The target is a plasmid stabilization system protein from Hyphomicrobiales.

Target sequence: MPYRVLFAEDAERDIEDLYRFIAGRDGTETAERILKEIETACADLEEFPARGNIPKELESIGLAEYRELHHKPWRMIYRIMGTDVVVYCVVDGRRDMQTFLERRLIR

Starting nanobody, numbered sequentially along its chain: QLQLVESGGGLVQAGGSMRLSCAASEFTFGLEMGWHRQAPGKQRELVAKIENGRTYYDDSVKGRFTISRDNTKNTVYLQMNSLKVEDTAVYYCAAIRYGYYSESEYWGQGTQVTVSS

Computed backbone of the complex, before any changes:
């Protein structure tokens, strides 16, 4: 039985921000294409949820329950929660990931 | 707040086609979007849904109806071809946000579809 891929509210906002940024710079056709590419990349997790590596930034601080999938330059940070795969972040991997992920994921 | 508004319903002859639209007030990427219908005297039933690019159709409409999403317009469509009198119902757009700790359901007001013989 395949996993269900879900987007946490923060990840939904990441994608909306990404959409608005790309649409403003490169037009809505380009923005829509990139969203579909991200959706397609995440959909592969339905069958192979454990394929992603543990992000080095999170492993270094003991958060080994998160995994990442790459769609260059984007990183999709997710957790496997029973039969659900929850995408928590969709971010430009060229930014300061350590600070960003600590702010987003540490309780 | 996410609000859904359906349009495109009306009267159509059997064998005809119609497209319903569901305009969302917010970005809907990642949400399960769907169409349900309720015929007079019957329970509301799922017709079609789309989540993460995957689609589901009730057996009664498979091959005749197509659900699609346009993220650039925050709109979900239901293309209905080869309409039958049995397809007469109020059609409702629905969205489900599967939150980390909770689920939220959002429903439109409904649009009447009447198929005449």

All structures and binding effects here are computed predictions, not measurements.

Is F27M+Y98D a gain-of-affinity pair of mutations?

Prediction: No, it reduces modelled affinity. The binder gives up aromatic rings in two binding loops, CDR1 and CDR3, for a flexible methionine and an acidic aspartate. Neither this design nor the starting one can be placed reliably on the target, so contacts cannot explain the drop.

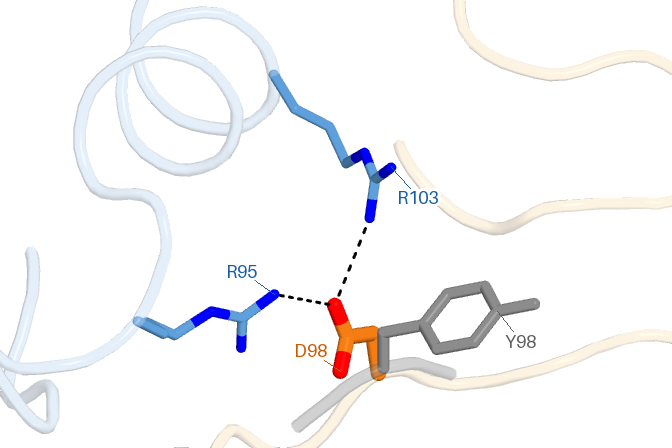
Y98D near target Arg95 and Arg103, with the old binder laid onto the new pose; close-ups show the old side chain in gray, the new in orange and target residues in blue. Dashes in these pictures mark polar contacts in a single prediction; a bond that most other predictions lack is treated as absent in the text.

Is binding to the target preserved, improved, or reduced following F29Y+Y98W?

Prediction: Reduced. Both binder positions stay aromatic, with a hydroxyl added in CDR1 and a larger ring system in CDR3. The binding geometry remains uncertain, and neither mutation can be blamed alone.

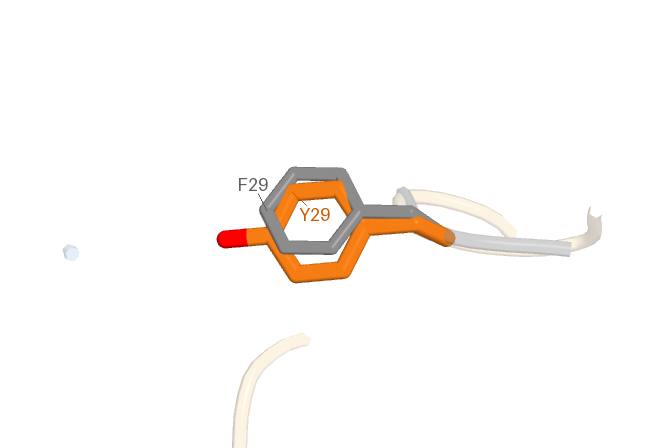
F29Y, with the old binder laid onto the new pose and no target residue close enough to draw.

Should I expect F29M+L31N to leave binding intact, or change it?

Prediction: Expect a change for the worse. The binder's CDR1 loses a ring and trades a hydrophobic leucine for a polar amide. Again there is no dependable pose to interpret, and the starting sequence remains the best design so far.

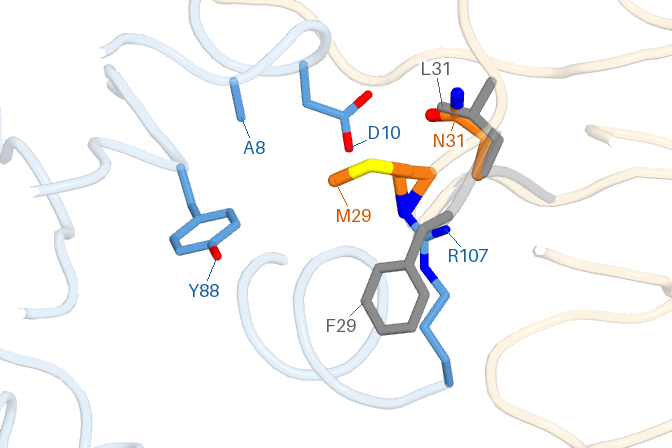
F29M+L31N, with the old binder laid onto the new pose, near target Ala8, Asp10, Tyr88 and Arg107.

I hope you don't mind my asking, but does E51Y reduce how well the binder holds onto the target?

Prediction: No, the predicted hold becomes firmer. The binder now takes a well-defined position, with its CDR2 Tyr51 hydrogen bonding to the backbone of Val5 in a target strand. Removing a negative charge may also help at a site rich in glutamates. E51Y is carried forward.

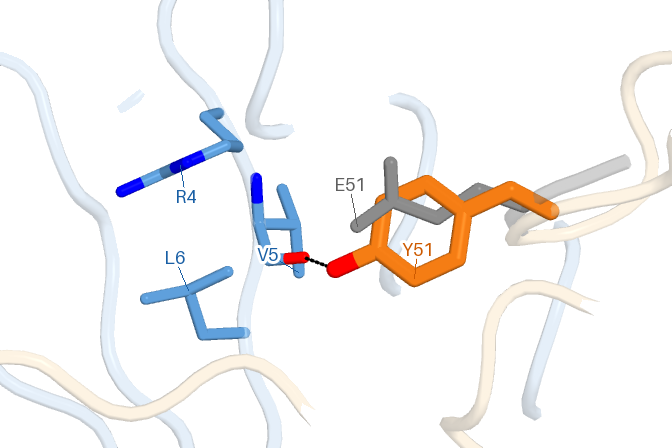
E51Y beside target Arg4, Val5 and Leu6.

Would the R97Y variant be preferred over the best design so far for engaging the target?

Prediction: No, the best design so far is expected to bind far better. Arg97 in the binder's CDR3 forms a salt bridge with Glu12 on a target helix. Tyrosine has no positive charge to offer that glutamate, and the variant has no clear placement.

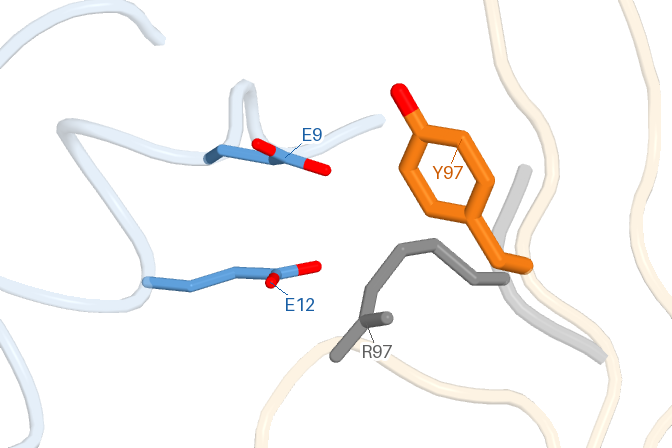
R97Y laid onto the earlier design's pose, with target Glu9 and Glu12.

Hey, R97Q: good idea or bad idea for binding?

Prediction: Bad idea; computed binding drops. Glutamine is long and polar but neutral, so it cannot reproduce the salt bridge to target Glu12, and the pose again becomes uncertain. Polarity alone seems insufficient here.

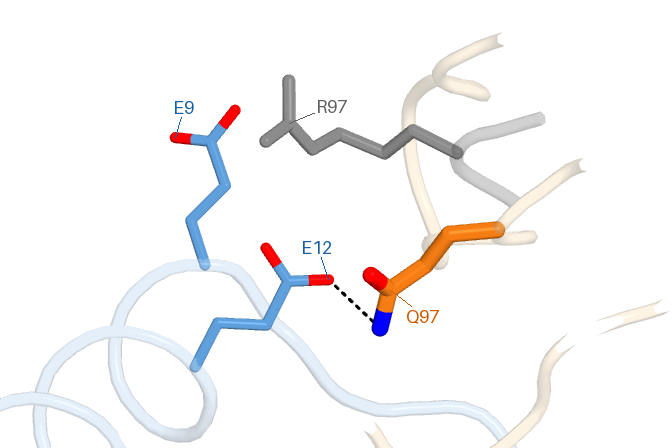
R97Q with target Glu9 and Glu12.

Is G53R a gain-of-affinity mutation?

Prediction: No, it lowers predicted affinity. The binder's Gly53, in CDR2, hydrogen bonds through its backbone to target Glu39. Arginine looks like a natural partner for an acid, yet no reliable pose emerges. The loop may need glycine's small size or backbone freedom to approach the helix.

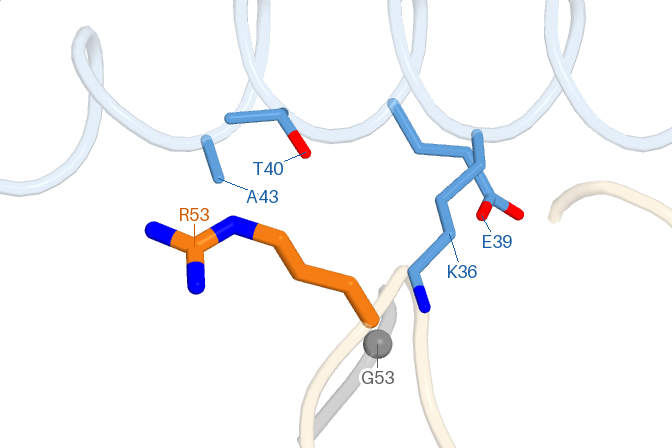
G53R near target Lys36, Glu39, Thr40 and Ala43.

Following Y100F, is binding preserved, improved, or reduced?

Prediction: Preserved. Tyr100 in the binder's CDR3 rests against Met81 on a target strand, and phenylalanine does the same. The ring appears to matter more than the hydroxyl. With no clear gain, tyrosine stays.

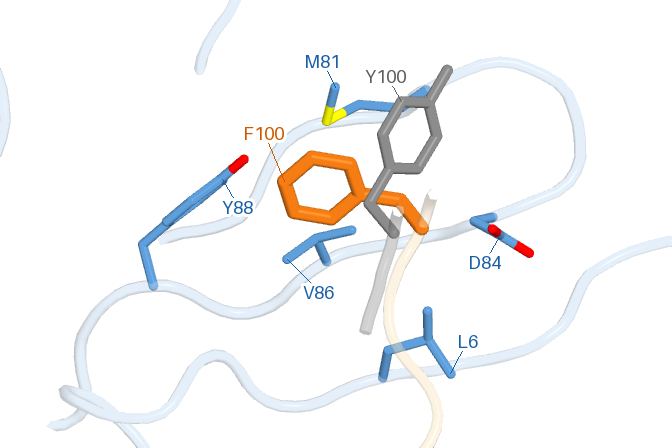
Y100F among target Leu6, Met81, Asp84, Val86 and Tyr88.

Should I expect F29L to leave binding to the target intact, or change it?

Prediction: Expect a large change for the worse. The binder's Phe29 nestles among target Phe7, Ile15, Leu35 and Glu39, a mostly hydrophobic patch where a strand meets helices. Leucine is also hydrophobic, but the complex loses its defined arrangement. The smaller, branched side chain probably fills this space less well than a flat ring.

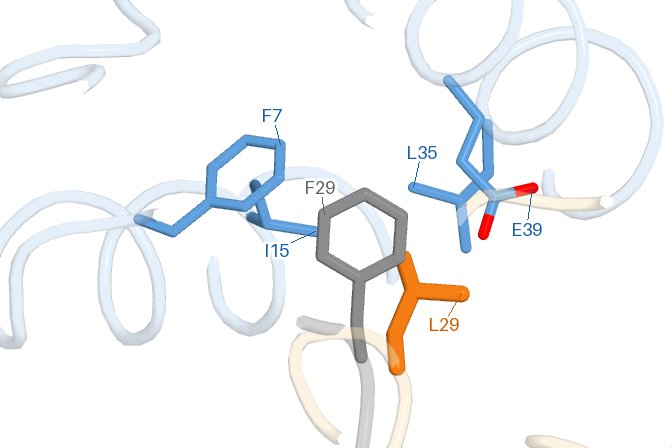
F29L among target Phe7, Ile15, Leu35 and Glu39.

If you don't mind my asking, does R97P loosen the binder's hold on the target?

Prediction: Yes, the modelled hold is greatly reduced. Proline removes the charge that pairs with target Glu12 and constrains the CDR3 backbone, and the resulting pose is unreliable. Three very different replacements have now fallen short, which points to the lost salt bridge as their shared problem.

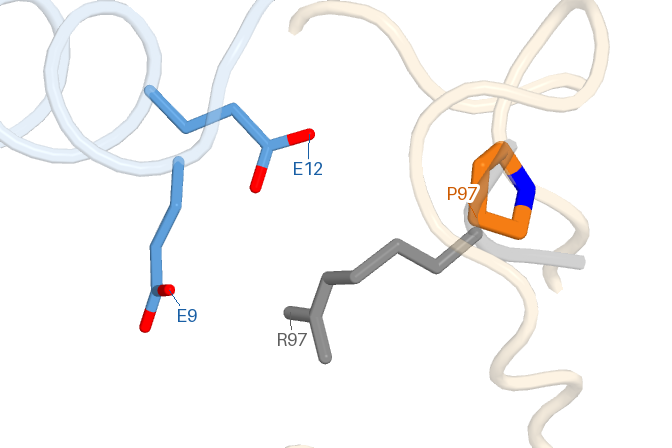
R97P with target Glu9 and Glu12.

Would F29Y+Y100I be preferred over the best design so far?

Prediction: No, the best design so far is predicted to bind better. One mutation adds a hydroxyl to the ring lying among target Phe7, Ile15, Leu35 and Glu39, while the other removes the ring beside target Met81. Either could disturb packing, but their effects cannot be separated, and the variant's placement is unclear.

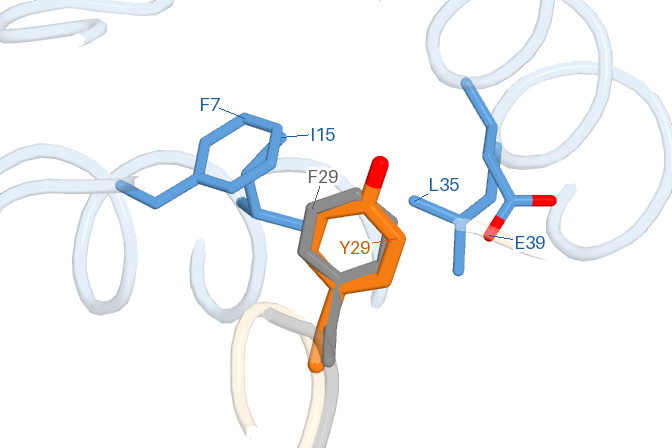
F29Y with target Phe7, Ile15, Leu35 and Glu39.

Hey, G99R: good idea or bad idea for binding?

Prediction: Good idea; predicted affinity rises sharply. Gly99 in the binder's CDR3 only grazes target Leu6. Arginine hydrogen bonds to the target's Phe7 backbone, lies against its Glu9 and forms a salt bridge with its Glu12, so both reach and charge seem to suit this acidic patch. In the binder's framework, Thr72 switches from packing against target Tyr19 to hydrogen bonding with it. G99R joins E51Y.

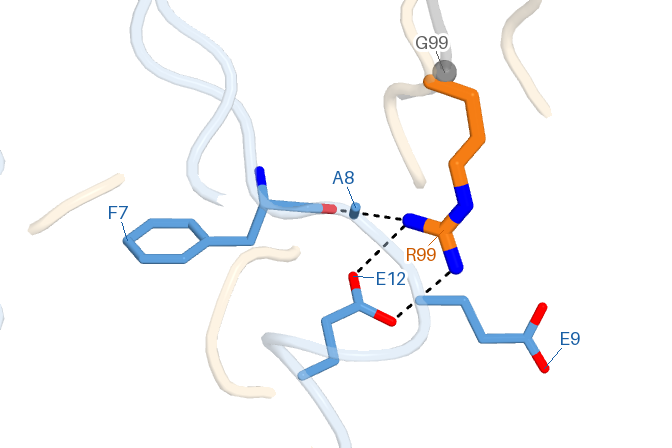
G99R beside target Phe7, Ala8, Glu9 and Glu12.

Is L31Y a gain-of-affinity mutation?

Prediction: No, it reduces computed affinity. The binder's Leu31, in CDR1, only brushes target Glu12, and tyrosine finds no lasting contact. A salt bridge between binder Glu103 and target Arg4 also disappears, so the bulkier ring may act indirectly by shifting the loops.

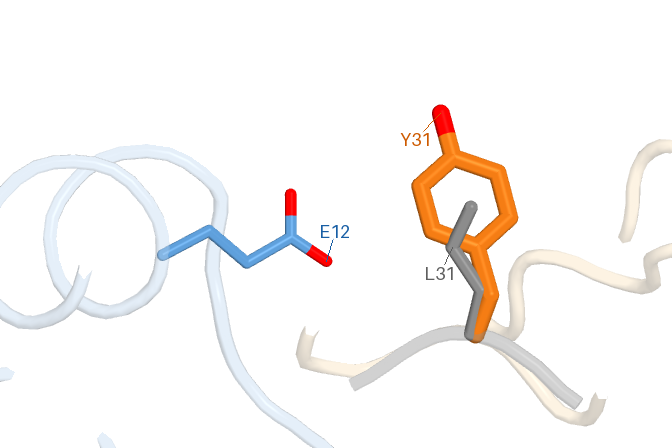
L31Y near target Glu12.

Is binding preserved, improved, or reduced following F29W?

Prediction: Reduced. Tryptophan touches the same target residues as phenylalanine (Phe7, Ile15, Leu35 and Glu39), so the contacts alone do not explain the loss. Taken with the leucine result, it suggests a space that fits phenylalanine better than something smaller or larger.

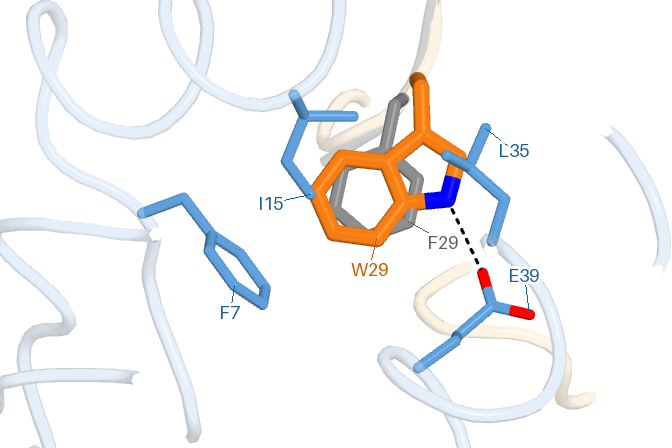
F29W among target Phe7, Ile15, Leu35 and Glu39.

Should I expect N52L+S102G to leave binding intact, or change it?

Prediction: Expect a change for the better. In the binder's CDR2, Asn52 hydrogen bonds to the backbone of target Val5. Leucine trades that bond for packing against target Val5, Phe7, Glu39 and Ala43, spanning strand and helix. Binder position 102, in CDR3, makes no persistent contact before or after. The added packing is a plausible cause, but neither mutation is tested alone, and glycine could alter its loop. Both are carried forward.

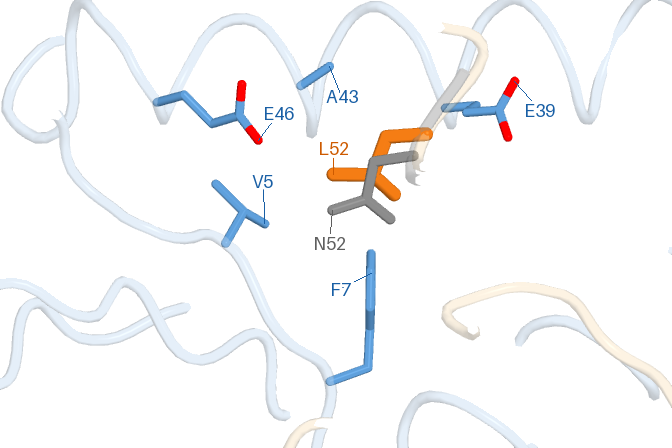
N52L with target Val5, Phe7, Glu39, Ala43 and Glu46.

I hope you don't mind my asking, but does R99G weaken the binder's hold?

Prediction: Yes, the predicted hold is much weaker. Returning to glycine gives up the contacts with target Phe7, Glu9 and Glu12, leaving only glancing ones with target Arg4 and Leu6. The framework is affected too: binder Asn71 loses a backbone hydrogen bond to target Glu32 and packing against Leu35, and binder Thr72 loses a backbone hydrogen bond to target Tyr19. Arg99 may help seat the whole binder, and it stays.

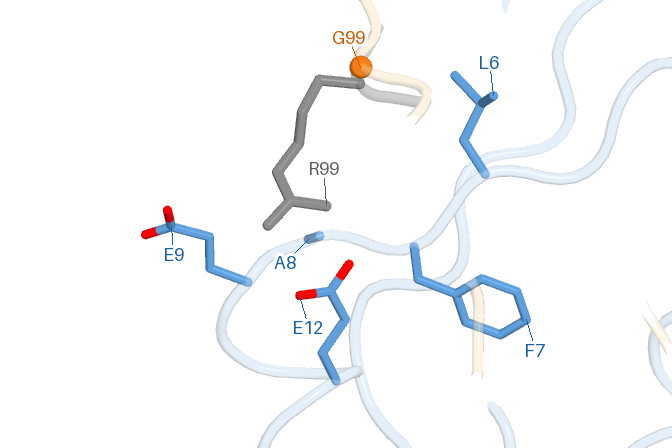
R99G beside target Leu6, Phe7, Ala8, Glu9 and Glu12.

Would the G30Y variant be preferred over the best design so far for engaging the target?

Prediction: Yes, it is expected to bind better. Gly30 in the binder's CDR1 scarcely reaches target Phe7, whereas tyrosine lies against both Phe7 and Glu12, probably filling unused space. Other contacts adjust: binder Phe29 exchanges target Phe7 for Ile38, binder Leu52 exchanges target Glu39 and Ala43 for Cys42, and framework Asn74 gains a hydrogen bond to target Arg20. G30Y is kept.

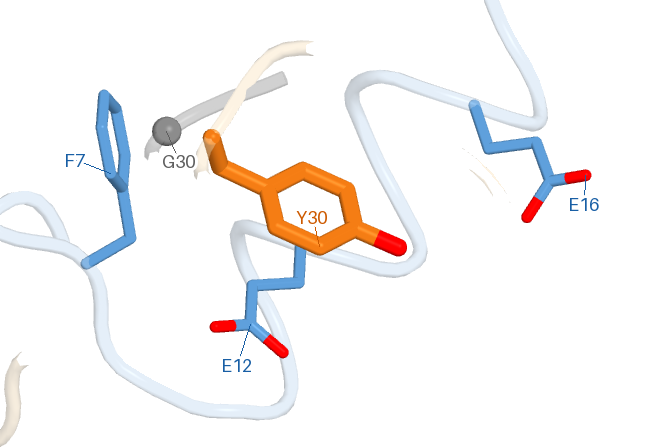
G30Y with target Phe7, Glu12 and Glu16.

Hey, F27L: good idea or bad idea for binding?

Prediction: Bad idea; modelled binding drops. Phe27 in the binder's CDR1 covers Ile15, Glu16 and Tyr19 along a target helix, and leucine keeps none of these contacts, perhaps for lack of a broad ring. Binder Glu26 also ends up near the like-charged target Glu16. The binder's Phe29 and Tyr30 gain some packing, but its Leu52 loses target Cys42, and its Asn71 loses contacts with target Tyr19 and Glu32.

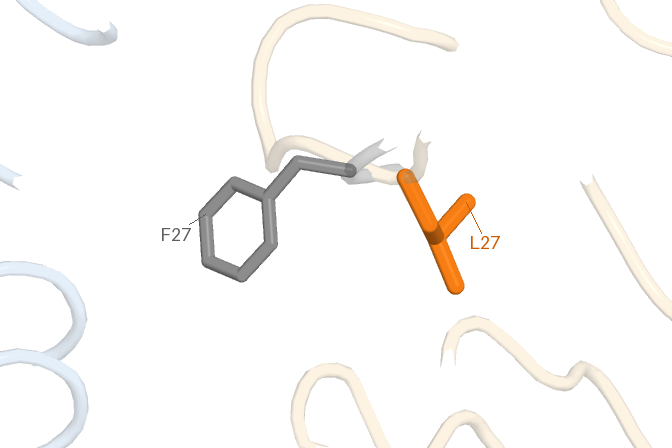
F27L, with the old binder laid onto the new pose and no target residue close enough to draw.

Is R54S a gain-of-affinity mutation?

Prediction: No, predicted affinity is about unchanged. Arg54 in the binder's CDR2 forms a salt bridge with target Glu46, while serine has no stable partner. The backbone hydrogen bond from binder Gly53 to target Glu39 goes as well. The contacts do not explain why this costs so little, though salt bridges exposed to water often contribute weakly. Arg54 stays.

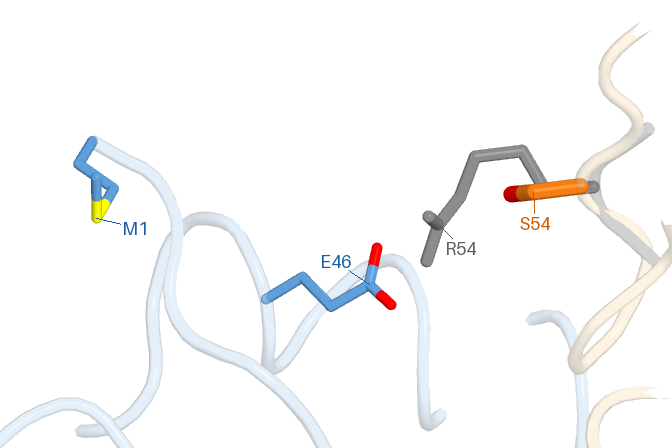
R54S near target Met1 and Glu46.

The best design overall is G30Y+E51Y+N52L+G99R+S102G. It has a confidently modelled interface and is predicted to bind far better than the start.

Final sequence: QLQLVESGGGLVQAGGSMRLSCAASEFTFYLEMGWHRQAPGKQRELVAKIYLGRTYYDDSVKGRFTISRDNTKNTVYLQMNSLKVEDTAVYYCAAIRYRYYGESEYWGQGTQVTVSS

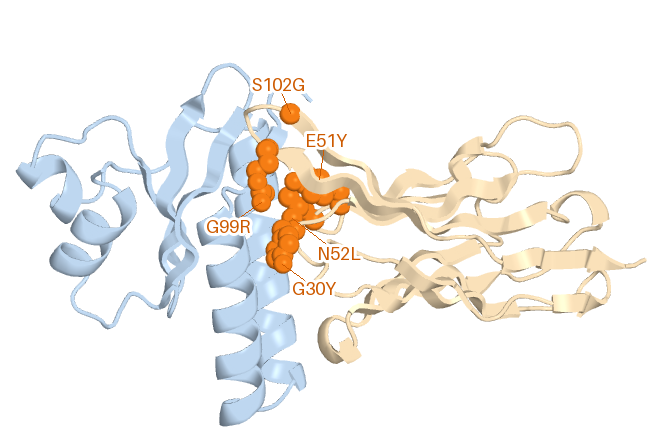
The whole final complex, with the target in pale blue, the binder in pale orange and side chains that differ from the start as orange spheres.

So what does this target want from a binder? In CDR3, the predictions favor long, positive side chains, with Arg97 and Arg99 both pairing with target Glu12. Beside them, binder Tyr98 covers target Arg4 and Leu6, and a ring at position 100, either tyrosine or phenylalanine, meets target Met81.

In CDR1 they favor aromatic rings: Phe27 along the target helix bearing Ile15 and Tyr19, Phe29 among target Ile15, Leu35 and Ile38, and Tyr30 over target Phe7. In CDR2 they favor tyrosine over glutamate at 51, by the target's Val5 backbone, and glycine over arginine at 53. Hydrophobic Leu52 is also favored, at least together with Gly102. The binder's framework adds hydrogen bonds from Asn71, Thr72 and Asn74 to target Glu32, Tyr19 and Arg20, respectively.

The predictions argue against removing the arginine at binder position 97 or 99, shrinking Phe27, resizing Phe29, or adding bulk at 31 or 53. The salt bridge to target Glu46 looks dispensable, while those to Glu12 are the ones to protect.